# Reading the interface of a minibinder against 5-hydroxyisourate hydrolase

The starting design is a 65-residue minibinder that lays its second and third helices across strands and loops of 5-hydroxyisourate hydrolase from the leotiomyceta fungi.

Target sequence: MSTPTTPKPPITCHILDTTLGRPAPSIPVTLTLHNPSSTTSTTTPLKFTSTTNTDGRVTAWEPATPFSSLTLHDAYAAQAGDASFSLTFDTGAYFHQRGIAAFFPEVVVRFLVREAERRAGEHFHVPVLVGPFGYTTYRGS

Starting design: NNPMYTVAQVKDWAEHGRSREIRALAKLILSGFDELSRTTDPDDRAHIQGEIRQFENRLKALLAQ

Predicted complex (target, then binder):
Amino acid sequence: MSTPTTPKPPITCHILDTTLGRPAPSIPVTLTLHNPSSTTSTTTPLKFTSTTNTDGRVTAWEPATPFSSLTLHDAYAAQAGDASFSLTFDTGAYFHQRGIAAFFPEVVVRFLVREAERRAGEHFHVPVLVGPFGYTTYRGS
Amino acid sequence: NNPMYTVAQVKDWAEHGRSREIRALAKLILSGFDELSRTTDPDDRAHIQGEIRQFENRLKALLAQ
Repeated sequence: MSTPTTPKPPITCHILDTTLGRPAPSIPVTLTLHNPSSTTSTTTPLKFTSTTNTDGRVTAWEPATPFSSLTLHDAYAAQAGDASFSLTFDTGAYFHQRGIAAFFPEVVVRFLVREAERRAGEHFHVPVLVGPFGYTTYRGS
Repeated sequence: NNPMYTVAQVKDWAEHGRSREIRALAKLILSGFDELSRTTDPDDRAHIQGEIRQFENRLKALLAQ
């Protein structure tokens, strides 16, 4: 039985290591909203951070924009029109710690949340299957 | 959702699958089964089940080669 203290985020992700066949824990992840409607700055993206848990998942975000404490939930609710996001996964450090010289220093997934999808309350789940020399991502269920 | 394969089938592929890709997918499916067994939230369960189905589909395609 769960009694969460905050709303579930509209964007979640899951990192899986395809070399080992296991979740990839402890990966720093940054979510960037490139075109926020919620700030007075016309050019400053909003950033949110998390770290993958022992199951390789991110299920909550913390504000990470200098001089802003605006949460993802508030920024998302305030968005006018489509929202342009990217997820940045520090997968290079993950492989480096395991003695593997990966080709990718990080993995970046850029995606668009359309206004109609956001207004319909759709959730955006982004699995990333990562190896040292290749990755696959898709919009999950 | 009913799983496509039994736990026993997937364990066998994780240990004895003919390729690294088959063994890795089988291990990811087993990891998903384990996570599902300790998850009660319906939205979280749906995410796990969707991922398992994706891995099962990929495994099925590899097994047919």

All structures here are predicted, and every verdict on binding is computed from them rather than measured.

On helix 2, the binder's K27 and L28 rest around the target's G21, while E35 and R38 face the target's R57 and D55. The binder's D41 and D44 form salt bridges with the target's K8. Along helix 3, H47 and E51 meet a group of target histidines, Q54 lies against the target's Y138, and F55 covers the target's L16 and L129.

Each variant mutates the template, meaning the best binder so far, and is compared with it.

## The polar patch around the target's R57

Is the E51->K variant a better binder, a worse one, or equivalent? A far worse binder, by prediction. In the template, E51 hydrogen-bonds to the target's H14 and H125 and forms a salt bridge with its R57. With lysine, the binder cannot be placed reliably. The likely reason is that a positive charge now faces the arginine in place of a complementary carboxylate.

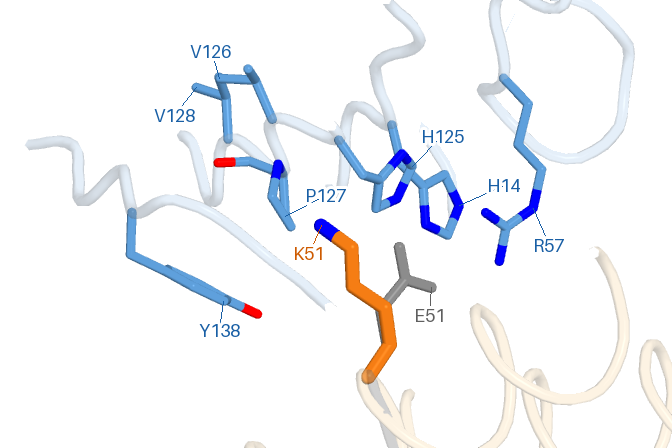
E51->K laid onto the template's pose, with the old side chain gray, the new one orange, and target residues including H14, R57 and H125 blue. Dashes in these pictures mark polar contacts in a single prediction; a bond that most other predictions lack is treated as absent in the text.

Does E35->H leave binding intact? No, it severely impairs predicted binding. The binder's E35 lies against the target's D55 and R57, pairing with the arginine despite the nearby acid. The histidine variant has no dependable pose, which suggests that a mostly neutral ring cannot replace that salt bridge.

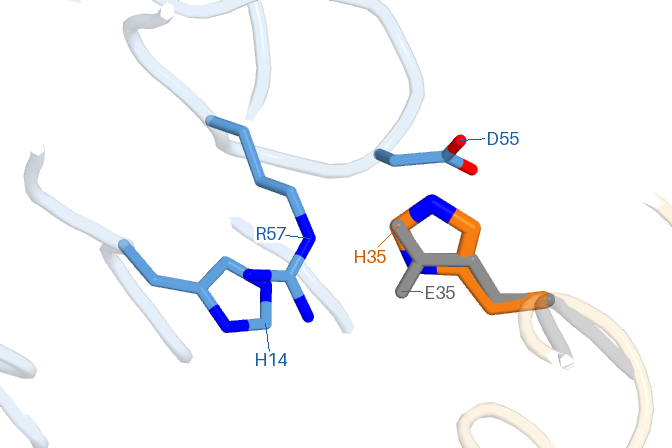
E35->H laid onto the template's pose, near the target's H14, D55 and R57.

Up, down or flat: where does I48->Y send predicted binding? Sharply down. I48, on the binder's helix 3, only grazes the target's R57, so its contacts do not explain why the variant's placement becomes uncertain. A bulky ring might crowd the arginine or disturb the binder's own packing.

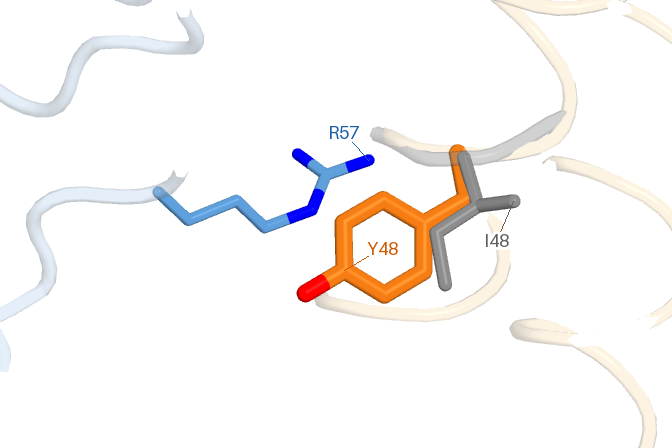
I48->Y overlaid on the template's pose, beside the target's R57.

Should E35->D together with E51->R count as a downgrade from the template? Yes, a large predicted downgrade, with no convincing arrangement of the complex. Both binder glutamates pair with the target's R57. Aspartate keeps the charge but shortens the reach, while arginine reverses the charge. The earlier lysine result makes position 51 a suspect, but neither mutation is tested alone.

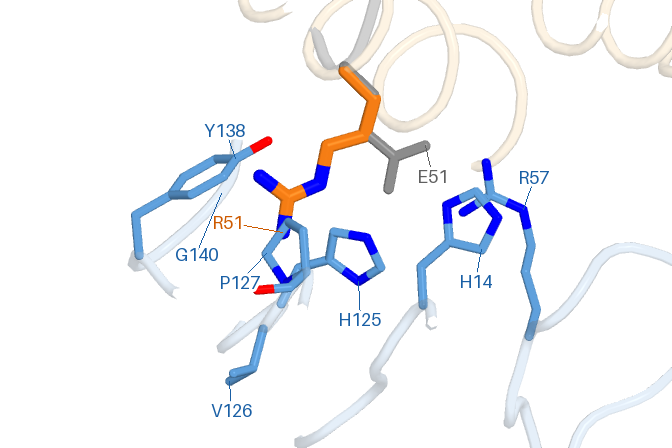
E51->R overlaid on the template's pose, among the target's H14, R57 and H125.

## Helix 2, from the target's G21 to its D55

In the model, does L28->D tighten or loosen the complex? It loosens it greatly. The binder's L28 nestles against the target's L16, G21 and R22, whereas the variant finds no clear seat. Aspartate offers less nonpolar surface, and burying its charge is probably costly.

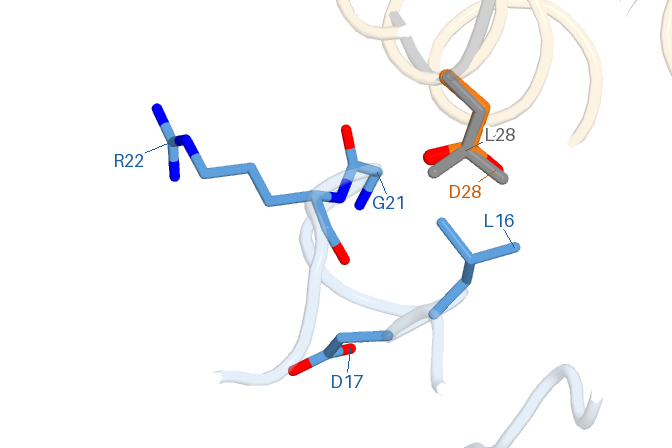
L28->D laid onto the template's pose, by the target's L16, G21 and R22.

Should we worry about pairing L28->Y with S31->T? Yes, binding is predicted to worsen. The binder's Y28 still touches the target's L16 and G21, trading R22 for T18 and L129. Where S31 only brushes the target's P23, T31 rests on it and hydrogen-bonds to the target's G21 backbone. Elsewhere, the binder's E51 gains contact with the target's P127, while K27 loses the target's G21. The new contacts do not explain the decline, and we cannot assign it to either mutation.

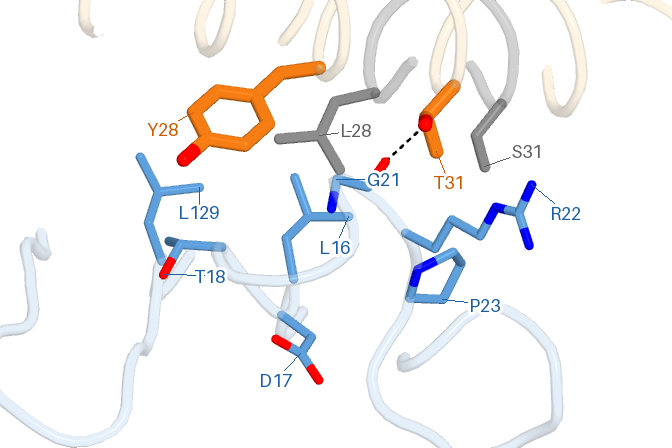
L28->Y and S31->T with the target's L16, T18, G21, P23 and L129.

How does E35->Y rate: better, worse or equivalent? Far worse in predicted binding, with no trustworthy pose. Like histidine, tyrosine lacks the negative charge that pairs the binder's E35 with the target's R57. Both results point to a need for an acid here, though ring bulk could also matter.

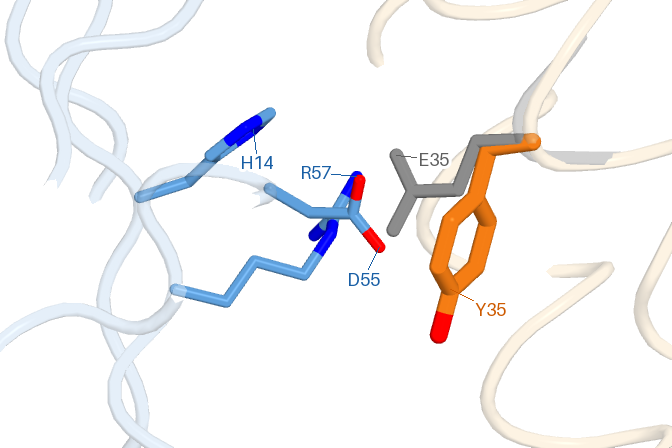
E35->Y overlaid on the template's pose, near the target's H14, D55 and R57.

## The nonpolar surface and its edges

Does binding survive F55->W? No, it is predicted to suffer badly. The binder's F55 sits on the target's L16 and L129, but with tryptophan the model cannot settle on a complex. Both residues are aromatic, so the larger ring's size or shape is the likely obstacle.

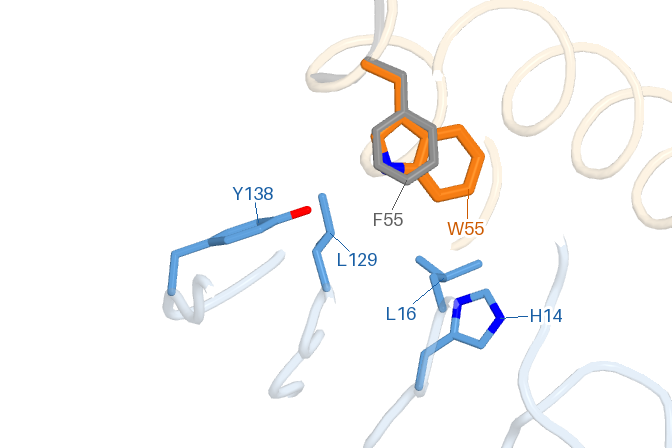
F55->W laid onto the template's pose, by the target's L16, L129 and Y138.

With K27->Y and R38->E together, does predicted binding go up, go down or stay flat? Far down. In the template, K27 touches the target's G21 and R38 forms a salt bridge with the target's D55. The variant's position on the target is unresolved. Repulsion between the new glutamate and that aspartate is plausible, but the tyrosine may contribute too.

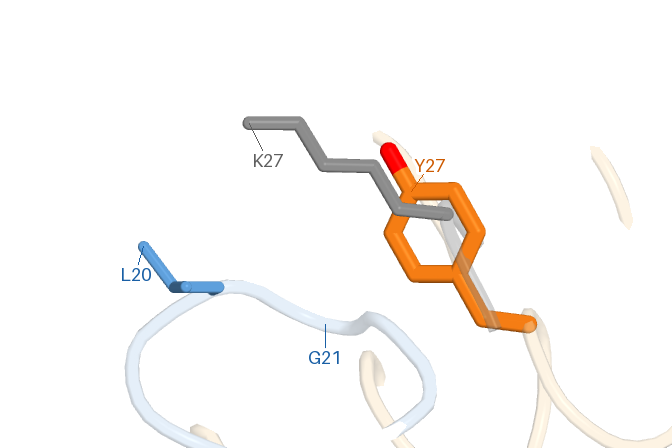
K27->Y beside the target's L20 and G21.

Is Q54->Y a step down from the template? No, it is a large predicted upgrade, and this variant becomes the template. Both glutamine and tyrosine lie against the target's Y138. The partner is unchanged, so the gain probably comes from how well a broad aromatic side chain fits against another ring.

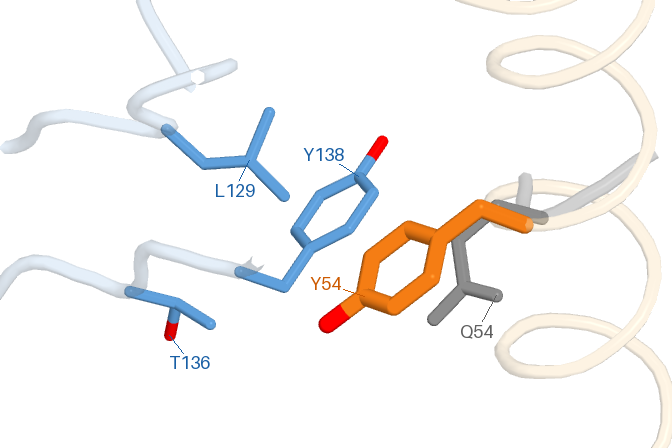
Q54->Y with the target's L129, T136 and Y138.

## Around the target's T18, G21 and H125

Does L28->Q make the modelled complex tighter or looser? Much looser. Leucine's fit against the target's L16, G21 and R22 gives way to an uncertain placement. Glutamine is neutral, so charge alone cannot account for both this result and the aspartate one. The binder seems to need nonpolar surface here.

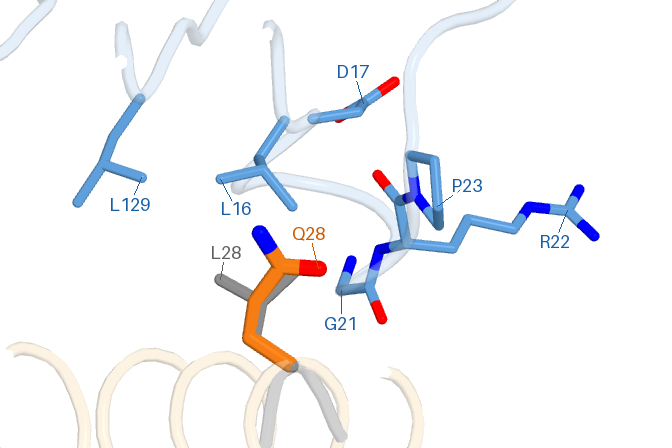
L28->Q overlaid on the template's pose, by the target's L16, G21 and R22.

Is there cause for concern in combining A24->I with H47->M? No, the pair is predicted to enhance binding, and both mutations enter the template. On helix 2, alanine scarcely reaches the target's T18 and G21, while isoleucine settles against them. On helix 3, methionine keeps contact with the target's H125 but gives up histidine's hydrogen bonds to the target's H123 and S141 backbone. The binder's R20 also gains a hydrogen bond to the target's T19 backbone. Better filling at position 24 may help, but neither mutation can take sole credit.

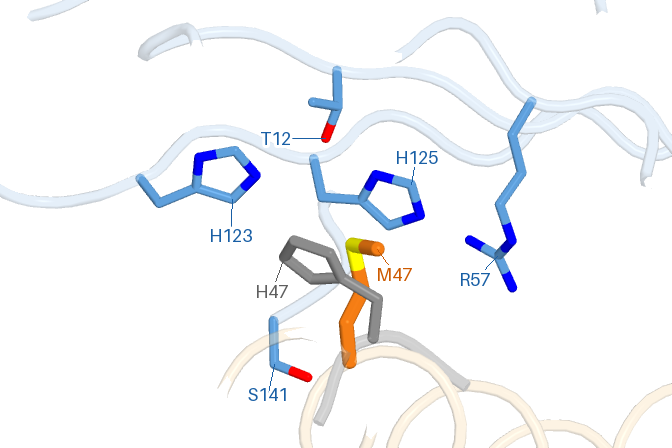
H47->M among the target's H123, H125 and S141.

Do R20->Y and F55->M together make a better, worse or equivalent binder? About equivalent in prediction, so the template stays. The binder's R20 hydrogen-bonds to the target backbone at T18 and T19, and tyrosine keeps only the T19 bond. The binder's M55 still touches the target's L16 but loses L129. Those lost contacts may be dispensable, or the mutations may offset each other.

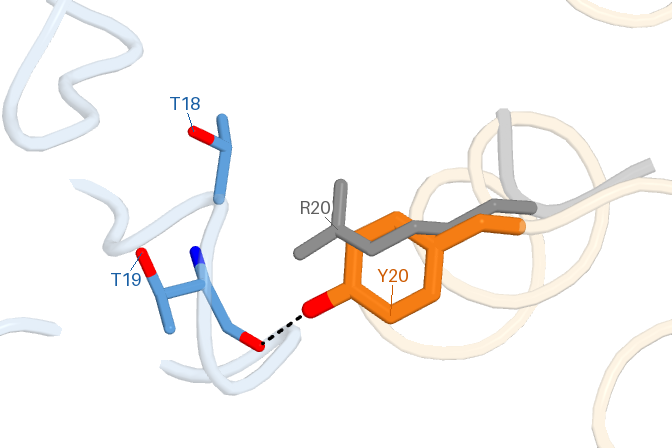
R20->Y beside the target's T18 and T19.

## Helix 3, between the target's Y138 and H125

Does E51->I with Y54->L leave binding intact? No, predicted binding is heavily impaired, and no reliable pose emerges. Isoleucine cannot reproduce glutamate's polar bonds to the target's H14, H125 and R57, and leucine removes the ring lying against the target's Y138. Either loss could be responsible, or both.

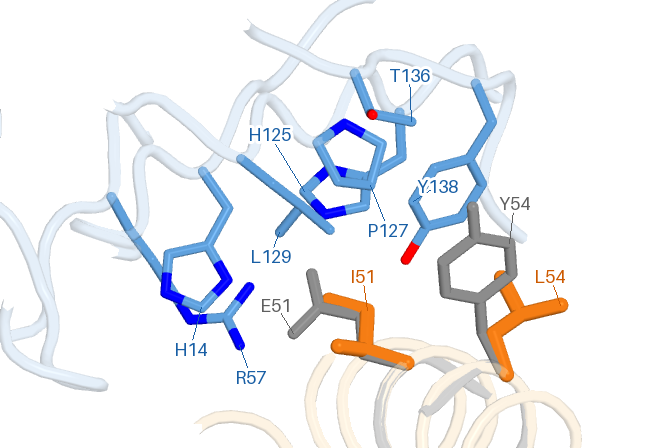
E51->I and Y54->L laid onto the template's pose, with the target's H14, R57, H125 and Y138.

Up, down or flat for Y54->W? Essentially flat in predicted binding, and the template keeps tyrosine. Tryptophan stays against the target's Y138 and also reaches its T136. This site appears to accept either aromatic residue, with no evident reward for the extra reach.

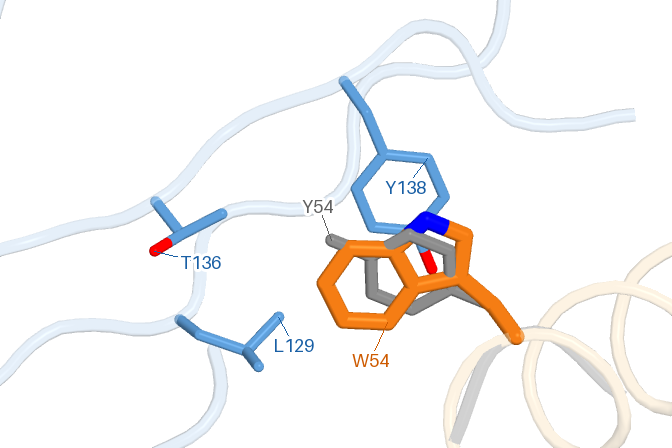
Y54->W near the target's L129, T136 and Y138.

Should we regard M47->Q as a downgrade? No, it is predicted to be a lateral move, and methionine stays. Glutamine keeps the packing against the target's H125 and adds hydrogen bonds to the target's T12, R57 and H125. Those bonds may only repay the cost of taking a polar group out of water.

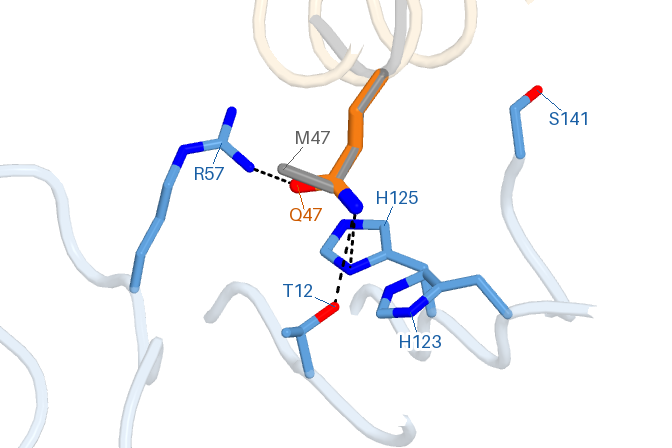
M47->Q among the target's T12, R57 and H125.

## The whole interface

The best design overall carries A24->I, H47->M and Q54->Y. It is predicted to bind far better than the start, and its interface is modelled with confidence.

Final design: NNPMYTVAQVKDWAEHGRSREIRILAKLILSGFDELSRTTDPDDRAMIQGEIRYFENRLKALLAQ

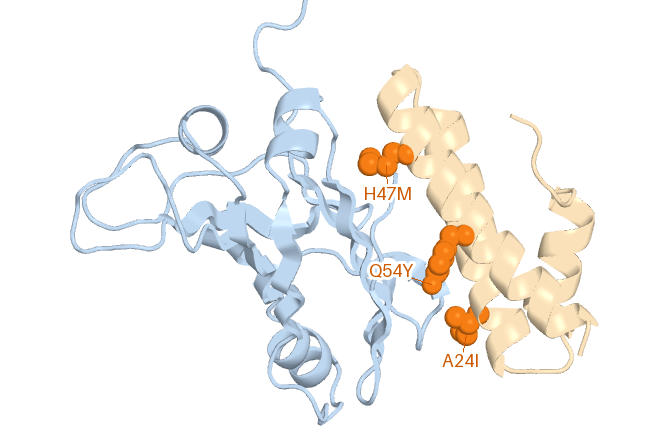
The final complex, with the target pale blue, the binder pale orange, and the side chains that differ from the start as orange spheres.

What does this target want from a binder? The predictions favor glutamates at binder positions 35 and 51, facing the target's R57, along with leucine at 28 and tyrosine or tryptophan at 54. Position 55 suits phenylalanine, with methionine tolerated alongside R20->Y. Isoleucine at 24 and methionine at 47 are favored as a pair, and glutamine serves about as well at 47.

The predictions argue against a positive charge at binder position 51, histidine or tyrosine at 35, aspartate or glutamine at 28, and the pairs K27->Y with R38->E and L28->Y with S31->T. They also disfavor tyrosine at 48 and tryptophan at 55: added aromatic bulk brings a clear predicted gain only against the target's Y138.